# Designing a nanobody against a PqqD family protein

The target is a PqqD family protein from an unclassified Domibacillus, possibly just one domain of it.

Target sequence: MTTYVRKSEADAVELDGEWIILNMEQYTVTTINEVGGFCWELLRDKQTPESIAQAVMKEYDTQGRAVEADIEEFLAHLSRCELVDYERE

Starting nanobody: QVQLVESGGGLVQAGGSLRLSCAASGISVRLSTMAWYRQDPGKQRALVARILIKGKTFYDDSVKGRFTISRDNAKNTVHLQMNSLKPEDTAVYYCNARPMLKQVGYWGQGTQVTVSS

Structure prediction before any mutation:
């Protein structure tokens, strides 16, 4: 089970329905969409892909569409951009 | 396989109207952030209008009050109603879809809008 939490040096602003995440240590910019922004707010606290997927399915009424694989891909993207810390347990 | 097919472009006199349509297959318009972009020769694509999954809309300042983005979830389509057209609105217009958490958006092939004075 892997948990994720956003890095303290990363911060975000919303612009025109997209989120711009700044890594203040690497001086990089990453853009994510509205659902990514919702997930980014959850990542203030430690989360698993499963806990994020459950929150997304509830908030956006996915009508039973499973989103866990999309969440894992998204978290992997954030990790490659050095925006989250993760911990395998 | 994702496809976005734009239609509704063409030649129109200044002050006229056009309605662009984007038919989507392979994705759900209801669960995607949808947008229209324009591209001028030699320039990058620029946002014209965006509609979020929850329905909130955003517009470039140059089109506010003249253009309206909307979607029809039952038909899996997105529209751009373009009123009070000006010659500077001449461009290729592209439909863009970003399903939920996908990092890569999908693009249509574009539709030409030409506004004559």
């Amino acid at each position: 089970m892997t948990t994720y939490v956003r890095k303290s040096e990363a911060d975000a602003v919303e612009l025109d329905g997209e989120w711009i995440i700044l890594n203040m240590e690497q001086y990089t910019v990453t853009t994510i969409n509205e659902v990514g922004g919702f997930c980014w707010e959850l990542l203030r606290d430690k989360q698993t892909p499963e806990s994020i997927a459950q929150a997304v399915m509830k908030e956006y009424d996915t009508q039973g569409r499973a989103v866990e694989a999309d969440i894992e891909e998204f978290l992997a993207h954030l990790s490659r951009c050095e925006l989250v810390d993760y911990e395998r347990e | 396989q994702v496809q976005l097919v734009e239609s509704g472009g063409g030649l129109v006199q200044a002050g006229g109207s056009l309605r662009l349509s984007c038919a989507a297959s392979g994705i759900s318009v209801r669960l995607s952030t949808m947008a229209w972009y324009r591209q001028d020769p030699g320039k990058q694509r620029a946002l014209v209008a965006r509609i979020l999954i929850k329905g909130k809309t955003f517009y470039d300042d140059s089109v506010k009050g003249r253009f309206t983005i909307s979607r029809d979830n039952a038909k899996n389509t997105v529209h751009l109603q373009m009123n009070s057209l000006k010659p500077e609105d001449t461009a290729v217009y592209y439909c863009n879809a970003r399903p939920m958490l996908k990092q890569v958006g999908y693009w249509g092939q574009g539709t030409q809008v030409t506004v004559s004075s």

The site spans target loops around Asp16, Asn33 and Tyr60, strand residues such as Glu18, and helices carrying Glu34, Val35, Glu59, Asp70 and Phe74. All mutations are in the binder, and numbering runs sequentially along each chain, without an antibody scheme. Structures and binding effects here are model predictions, so experiments could disagree.

## Design 1

Problem: Binder Lys54 salt-bridges target Glu59, packs against Tyr60 and hydrogen-bonds to Glu34 through its backbone. Binder Arg98 pairs with target Glu18. Going by predicted binding, would I regret ordering K54F + R98I?

Solution: Probably; it gets far worse, and no reliable pose emerges. Losing two charge pairs on an acidic surface may be responsible, though their effects cannot be separated.

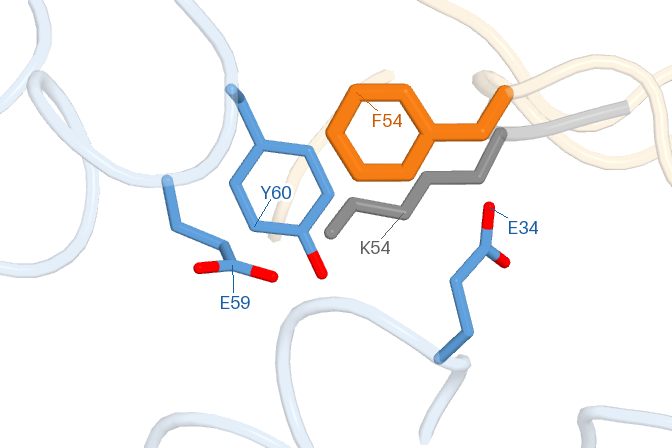
K54F by target Glu34, Glu59 and Tyr60, with the old side chain gray, the new one orange and target residues blue. Here and below, any dashes link polar atoms that lie close in one sampled model; the text goes by what most predictions agree on, which may be fewer bonds.

## Design 2

Problem: Binder Leu101, in CDR3, lies against target Val35, Cys39, Asp70, Ile71 and Phe74. Is predicted binding lower or higher after L101R?

Solution: Much lower, with no convincing placement of the binder. This largely nonpolar pocket probably cannot accommodate a long, charged side chain.

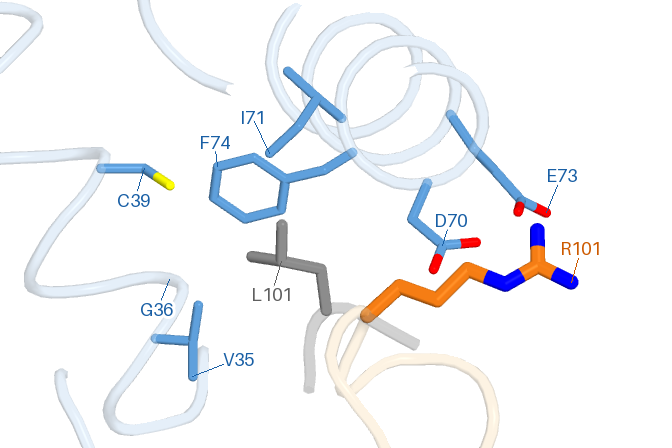
L101R laid onto the earlier pose, near target Val35, Cys39, Ile71 and Phe74.

## Design 3

Problem: L101V shortens the leucine in that same pocket. Claim: the variant and the running best are predicted to bind about equally. True or false?

Solution: False; the variant is predicted to bind worse. Val101 touches only target Phe74 and His77, the pose shifts, and binder Arg50 loses its salt bridge to target Glu18. The pocket seems to need reach as well as hydrophobicity.

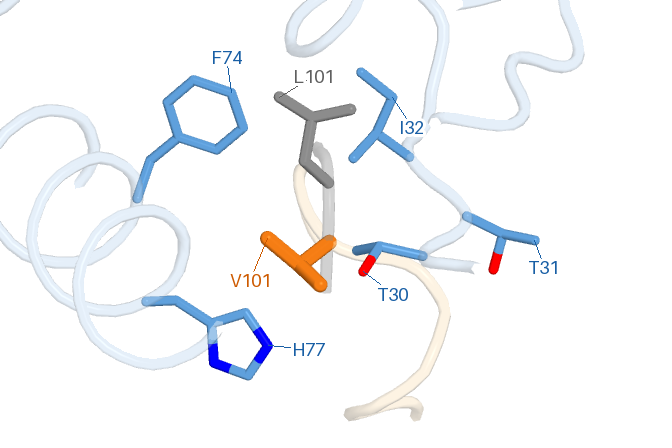
L101V by target Phe74 and His77, with the old binder laid onto the new pose.

## Design 4

Problem: Binder Leu31 grazes target Tyr60 and Arg65, while Leu52 rests on target Gly17 and Glu34. Is L31V + L52Y an order I'd regret?

Solution: Probably; predicted binding worsens. Val31 just brushes target Thr62. Tyr52 keeps leucine's contacts and hydrogen-bonds to the Asp16 backbone, but binder Lys54 and Phe58 each lose a contact. The ring may crowd its CDR2 neighbors, although either mutation could be responsible.

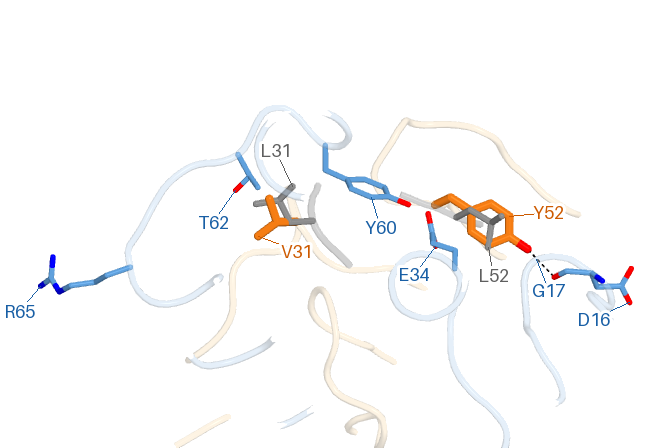
L31V + L52Y with target Asp16, Gly17, Glu34 and Thr62.

## Design 5

Problem: Binder Leu52 covers target Gly17 and Glu34, and Pro99 hardly reaches target Asn33. Does L52Q + P99T lower or raise predicted binding?

Solution: It lowers it sharply. Thr99 makes a backbone hydrogen bond to target Asn33, but Gln52 finds no stable partner. The pose moves, breaking binder Thr33's bond to target Glu34 and Arg50's salt bridge. Lost nonpolar packing is one plausible cause.

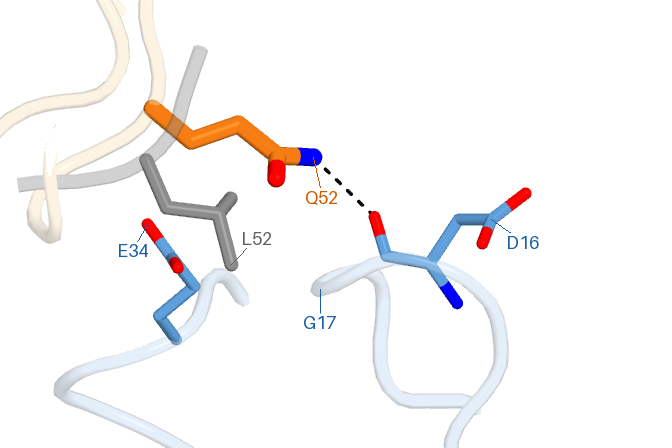
L52Q beside target Asp16, Gly17 and Glu34.

## Design 6

Problem: Binder Ile53 packs against target Glu34 and Tyr60, its backbone bonded to Glu34. Pro99 grazes target Asn33. Claim: I53L + P99E leaves predicted binding about the same. True or false?

Solution: False; predicted binding improves, and this becomes the running best. Leu53 keeps the backbone bond and packs against target Val35 and Tyr60, while Glu99 salt-bridges target Arg65. The new charge pair is an appealing explanation, but neither mutation is tested alone.

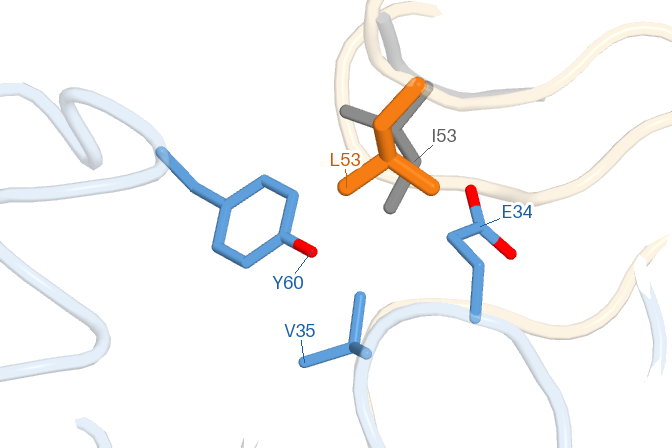
I53L among target Glu34, Val35 and Tyr60.

## Design 7

Problem: Binder Leu31 now leans on target Arg65. Binder Lys102 pairs with target Asp70 but sits near the like-charged Arg65. Would I regret ordering L31Q + K102R?

Solution: No, it improves predicted binding, and both mutations carry forward. Gln31 still touches Arg65 and hydrogen-bonds to the backbone of target Asp61 and Gln63, while binder Arg30 gives up its bonds there. Arg102 has no consistent contact. An amide plausibly suits this polar loop, though relief of repulsion near Arg65 could also contribute.

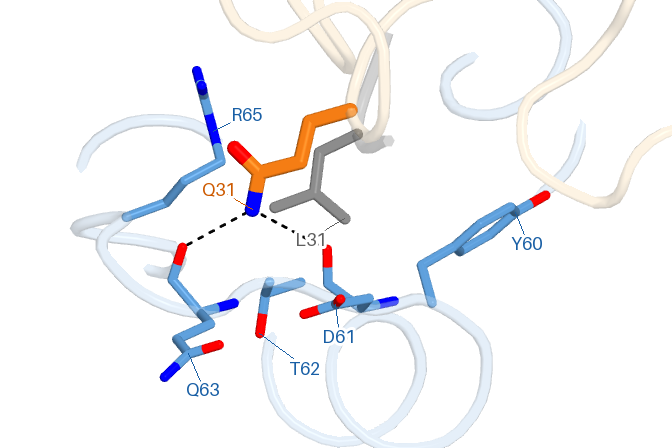
L31Q beside target Asp61, Gln63 and Arg65.

## Design 8

Problem: Binder Arg50 hydrogen-bonds to the target's Asp16 backbone, packs against Gly17 and salt-bridges Glu18. Binder Arg98 also pairs with Glu18 and touches target Asn33. Is predicted binding lower or higher after R50V + R98S?

Solution: Lower. Ser98 hydrogen-bonds to target Asn33, but Val50 only skims Asp16. Glu18 loses both positive partners, which probably outweighs the new bonding.

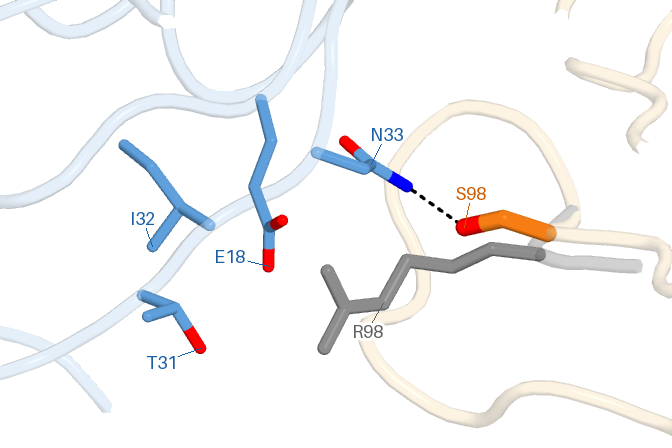
R98S with target Glu18, Thr31, Ile32 and Asn33.

## Design 9

Problem: Binder Thr33 hydrogen-bonds to target Asn33 and Glu34, and Leu52 sits on target Gly17 and Glu34. Claim: the T33S + L52P variant matches the running best in predicted binding. True or false?

Solution: False; it is expected to bind worse. Both new residues make only glancing contact with Glu34. Smaller side chains likely leave this spot underfilled, and proline may also strain CDR2.

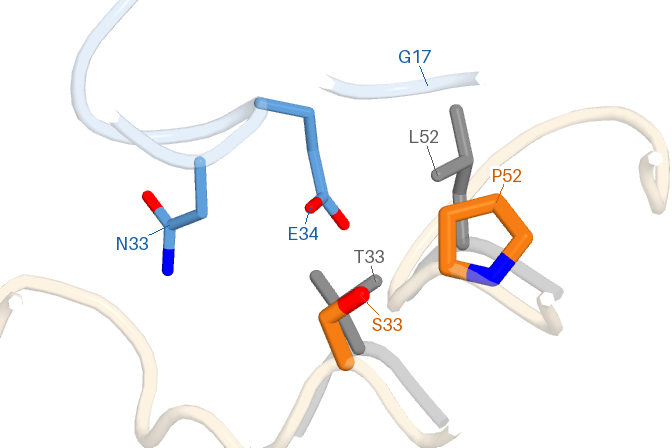
T33S + L52P near target Gly17, Asn33 and Glu34.

## Design 10

Problem: Binder Phe58 lies against target Asp16 and Gly17. Would I regret ordering F58Y?

Solution: Not really; predicted binding is essentially unchanged, and the running best keeps Phe58. Tyr58 preserves the packing and adds a hydrogen bond to target Glu14. Such a bond may gain little because it replaces bonds to water.

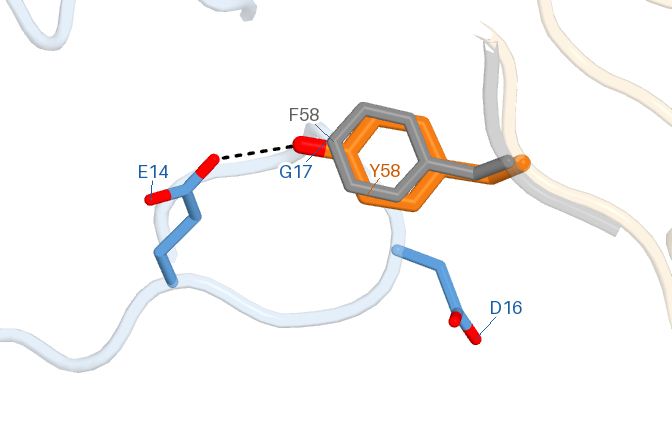
F58Y by target Glu14, Asp16 and Gly17.

## Design 11

Problem: Binder Arg50 holds target Asp16, Gly17 and Glu18. Binder Met100 packs against target Val35, Thr62 and Arg65, its backbone bonded to Asn33. Does R50N + M100Q lower or raise predicted binding?

Solution: It lowers it greatly. Asn50 retains the Asp16 backbone bond but loses the salt bridge. Gln100 keeps Asn33 and Val35, trading its other packing for a bond to the target's Asp61 backbone. Binder Thr33 also loses both hydrogen bonds. The amides seem poor substitutes for charge and packing, though their shares are unknown.

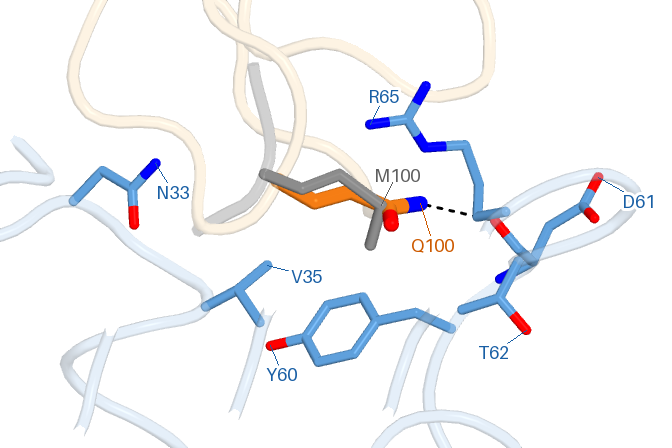
M100Q among target Asn33, Val35, Asp61, Thr62 and Arg65.

## Design 12

Problem: R98S alone replaces the binder arginine that pairs with target Glu18 and touches Asn33. Claim: predicted binding stays about equal. True or false?

Solution: False; predicted binding improves, giving a new running best. Ser98 hydrogen-bonds to target Asn33, as do the backbones of binder Glu99 and Arg102. A small polar residue may let CDR3 settle around Asn33 while Arg50 still serves Glu18. This also implicates R50V in design 8's loss.

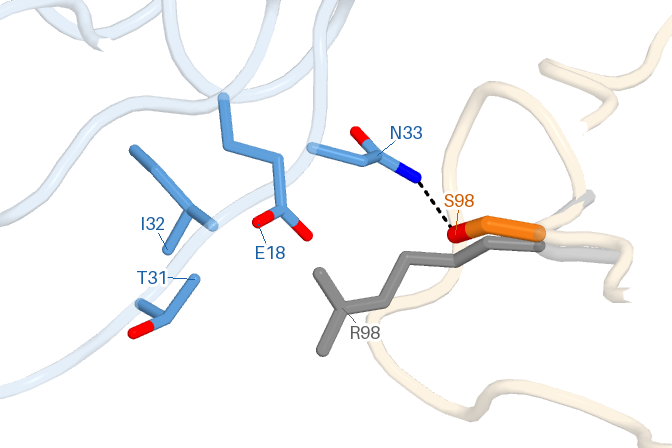
R98S beside target Glu18 and Asn33.

## Design 13

Problem: Binder Leu52 contacts target Gly17 and Glu34, and Ser98 bonds to target Asn33. Is L52K + S98I an order I'd regret?

Solution: Probably; predicted binding drops steeply. Lys52 keeps leucine's contacts and adds a salt bridge to target Glu14. Ile98 merely packs against Asn33, and binder Gln103 loses its hydrogen bond there. Disrupted bonding around Asn33 could explain the drop, but lysine may contribute.

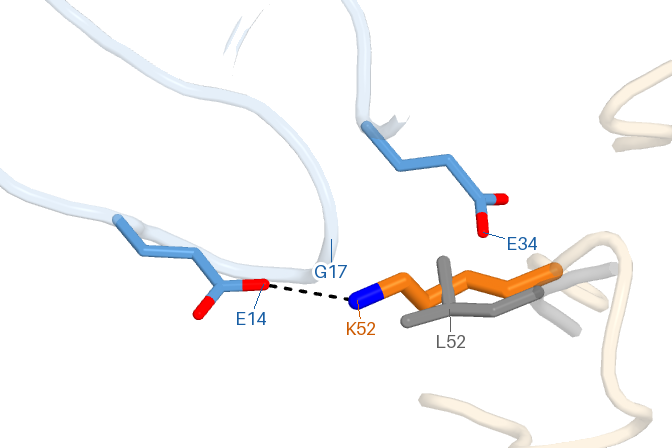
L52K with target Glu14, Gly17 and Glu34.

## Design 14

Problem: Binder Thr33 hydrogen-bonds to target Glu34. Binder Leu53 packs against Glu34 and Tyr60, its backbone bonded to Glu34. Is predicted binding lower or higher after T33D + L53F?

Solution: Lower. Asp33 bonds to the Glu34 backbone but brings two negative charges close. Phe53 touches target Val35, Tyr60 and Asp61 and loses the backbone bond. From this design alone, either repulsion or ring bulk could be the cause.

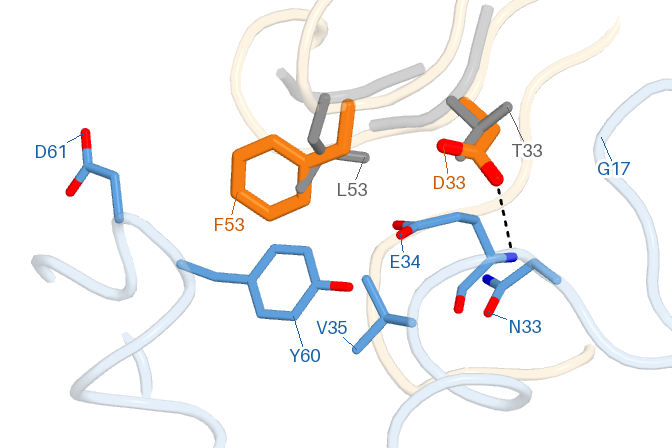
T33D + L53F near target Glu34, Val35, Tyr60 and Asp61.

## Design 15

Problem: Binder Arg50 pairs with target Glu18, while Lys54 pairs with target Glu59 and packs against Tyr60. Claim: R50G + K54F is predicted to bind about as well as the running best. True or false?

Solution: False; predicted binding is far worse, and the binder has no dependable pose. As in design 1, two positive charges leave an acidic surface, a likely but unisolated cause.

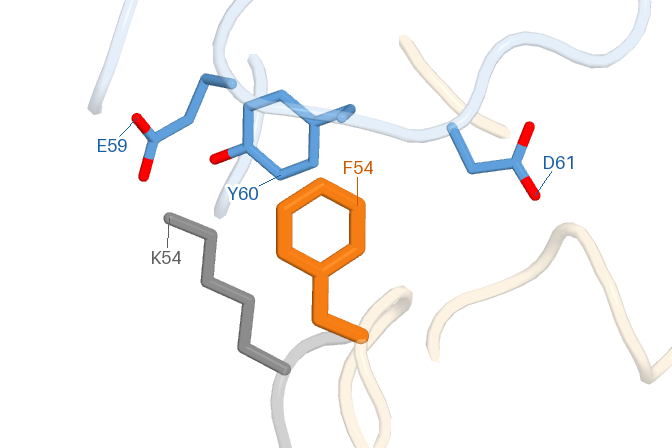
K54F by target Glu59, Tyr60 and Asp61.

## Design 16

Problem: Binder Thr33 and the Leu53 backbone both bond to target Glu34, and Leu53 packs against Glu34 and Tyr60. Would I regret ordering T33D + L53I?

Solution: No, predicted binding improves, and both mutations are kept. Asp33 again bonds to the Glu34 backbone despite the nearby like charge. Ile53 preserves its backbone bond and Tyr60 packing. Only position 53 differs from design 14, so isoleucine is favored over phenylalanine, perhaps because it fits without breaking that bond. Whether Asp33 itself helps remains unknown.

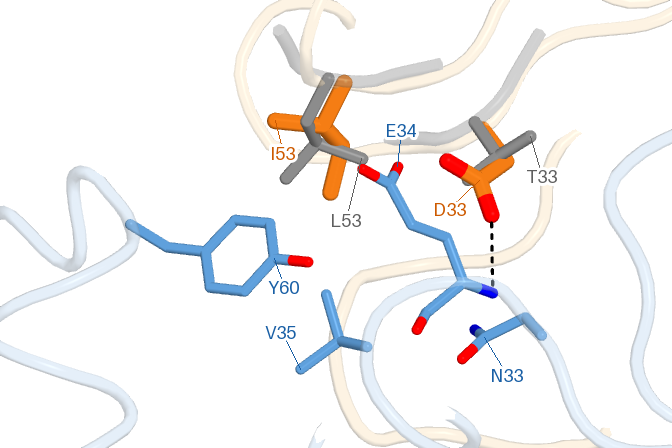
T33D + L53I with target Asn33, Glu34, Val35 and Tyr60.

## What the predictions favor

Design 16 is the overall best, with a confidently modelled interface and far better predicted binding than the start. It carries L31Q + T33D + R98S + P99E + K102R, with position 53 back to isoleucine.

Final nanobody: QVQLVESGGGLVQAGGSLRLSCAASGISVRQSDMAWYRQDPGKQRALVARILIKGKTFYDDSVKGRFTISRDNAKNTVHLQMNSLKPEDTAVYYCNASEMLRQVGYWGQGTQVTVSS

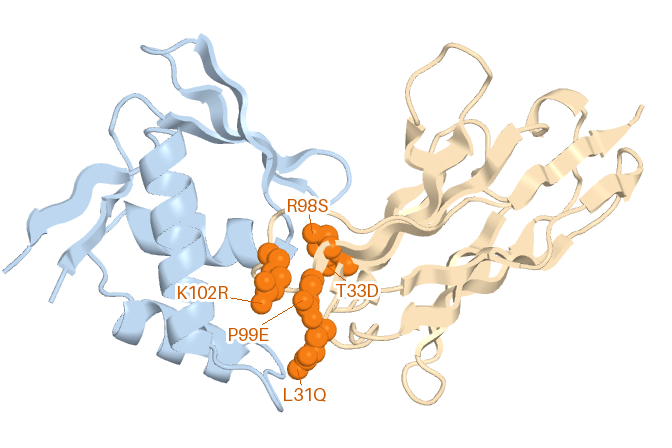
The final complex, with the target pale blue, the binder pale orange and side chains that differ from the start as orange spheres.

In CDR3, the predictions favor leucine at binder position 101, filling the pocket by target Val35 and Ile71; arginine and valine both fare worse. They favor a small polar residue at 98, where serine joins the backbones of 99, 100 and 102 and the Gln103 side chain in bonding to target Asn33. Met100 supplies packing beside them.

In CDR2, they favor positive charges at binder positions 50 and 54, facing target Glu18 and Glu59, and medium aliphatic side chains at 52 and 53, around target Glu34 and Tyr60. Position 58 accepts phenylalanine or tyrosine. The best design also sets binder Gln31 against the target's Asp61 loop and Glu99 opposite target Arg65. Apart from position 58, this guidance rests on paired mutations and is less certain.

The predictions argue against stripping CDR2's positive charges, placing phenylalanine at 53, or giving up Leu52 or the bonding around target Asn33 for one extra polar contact.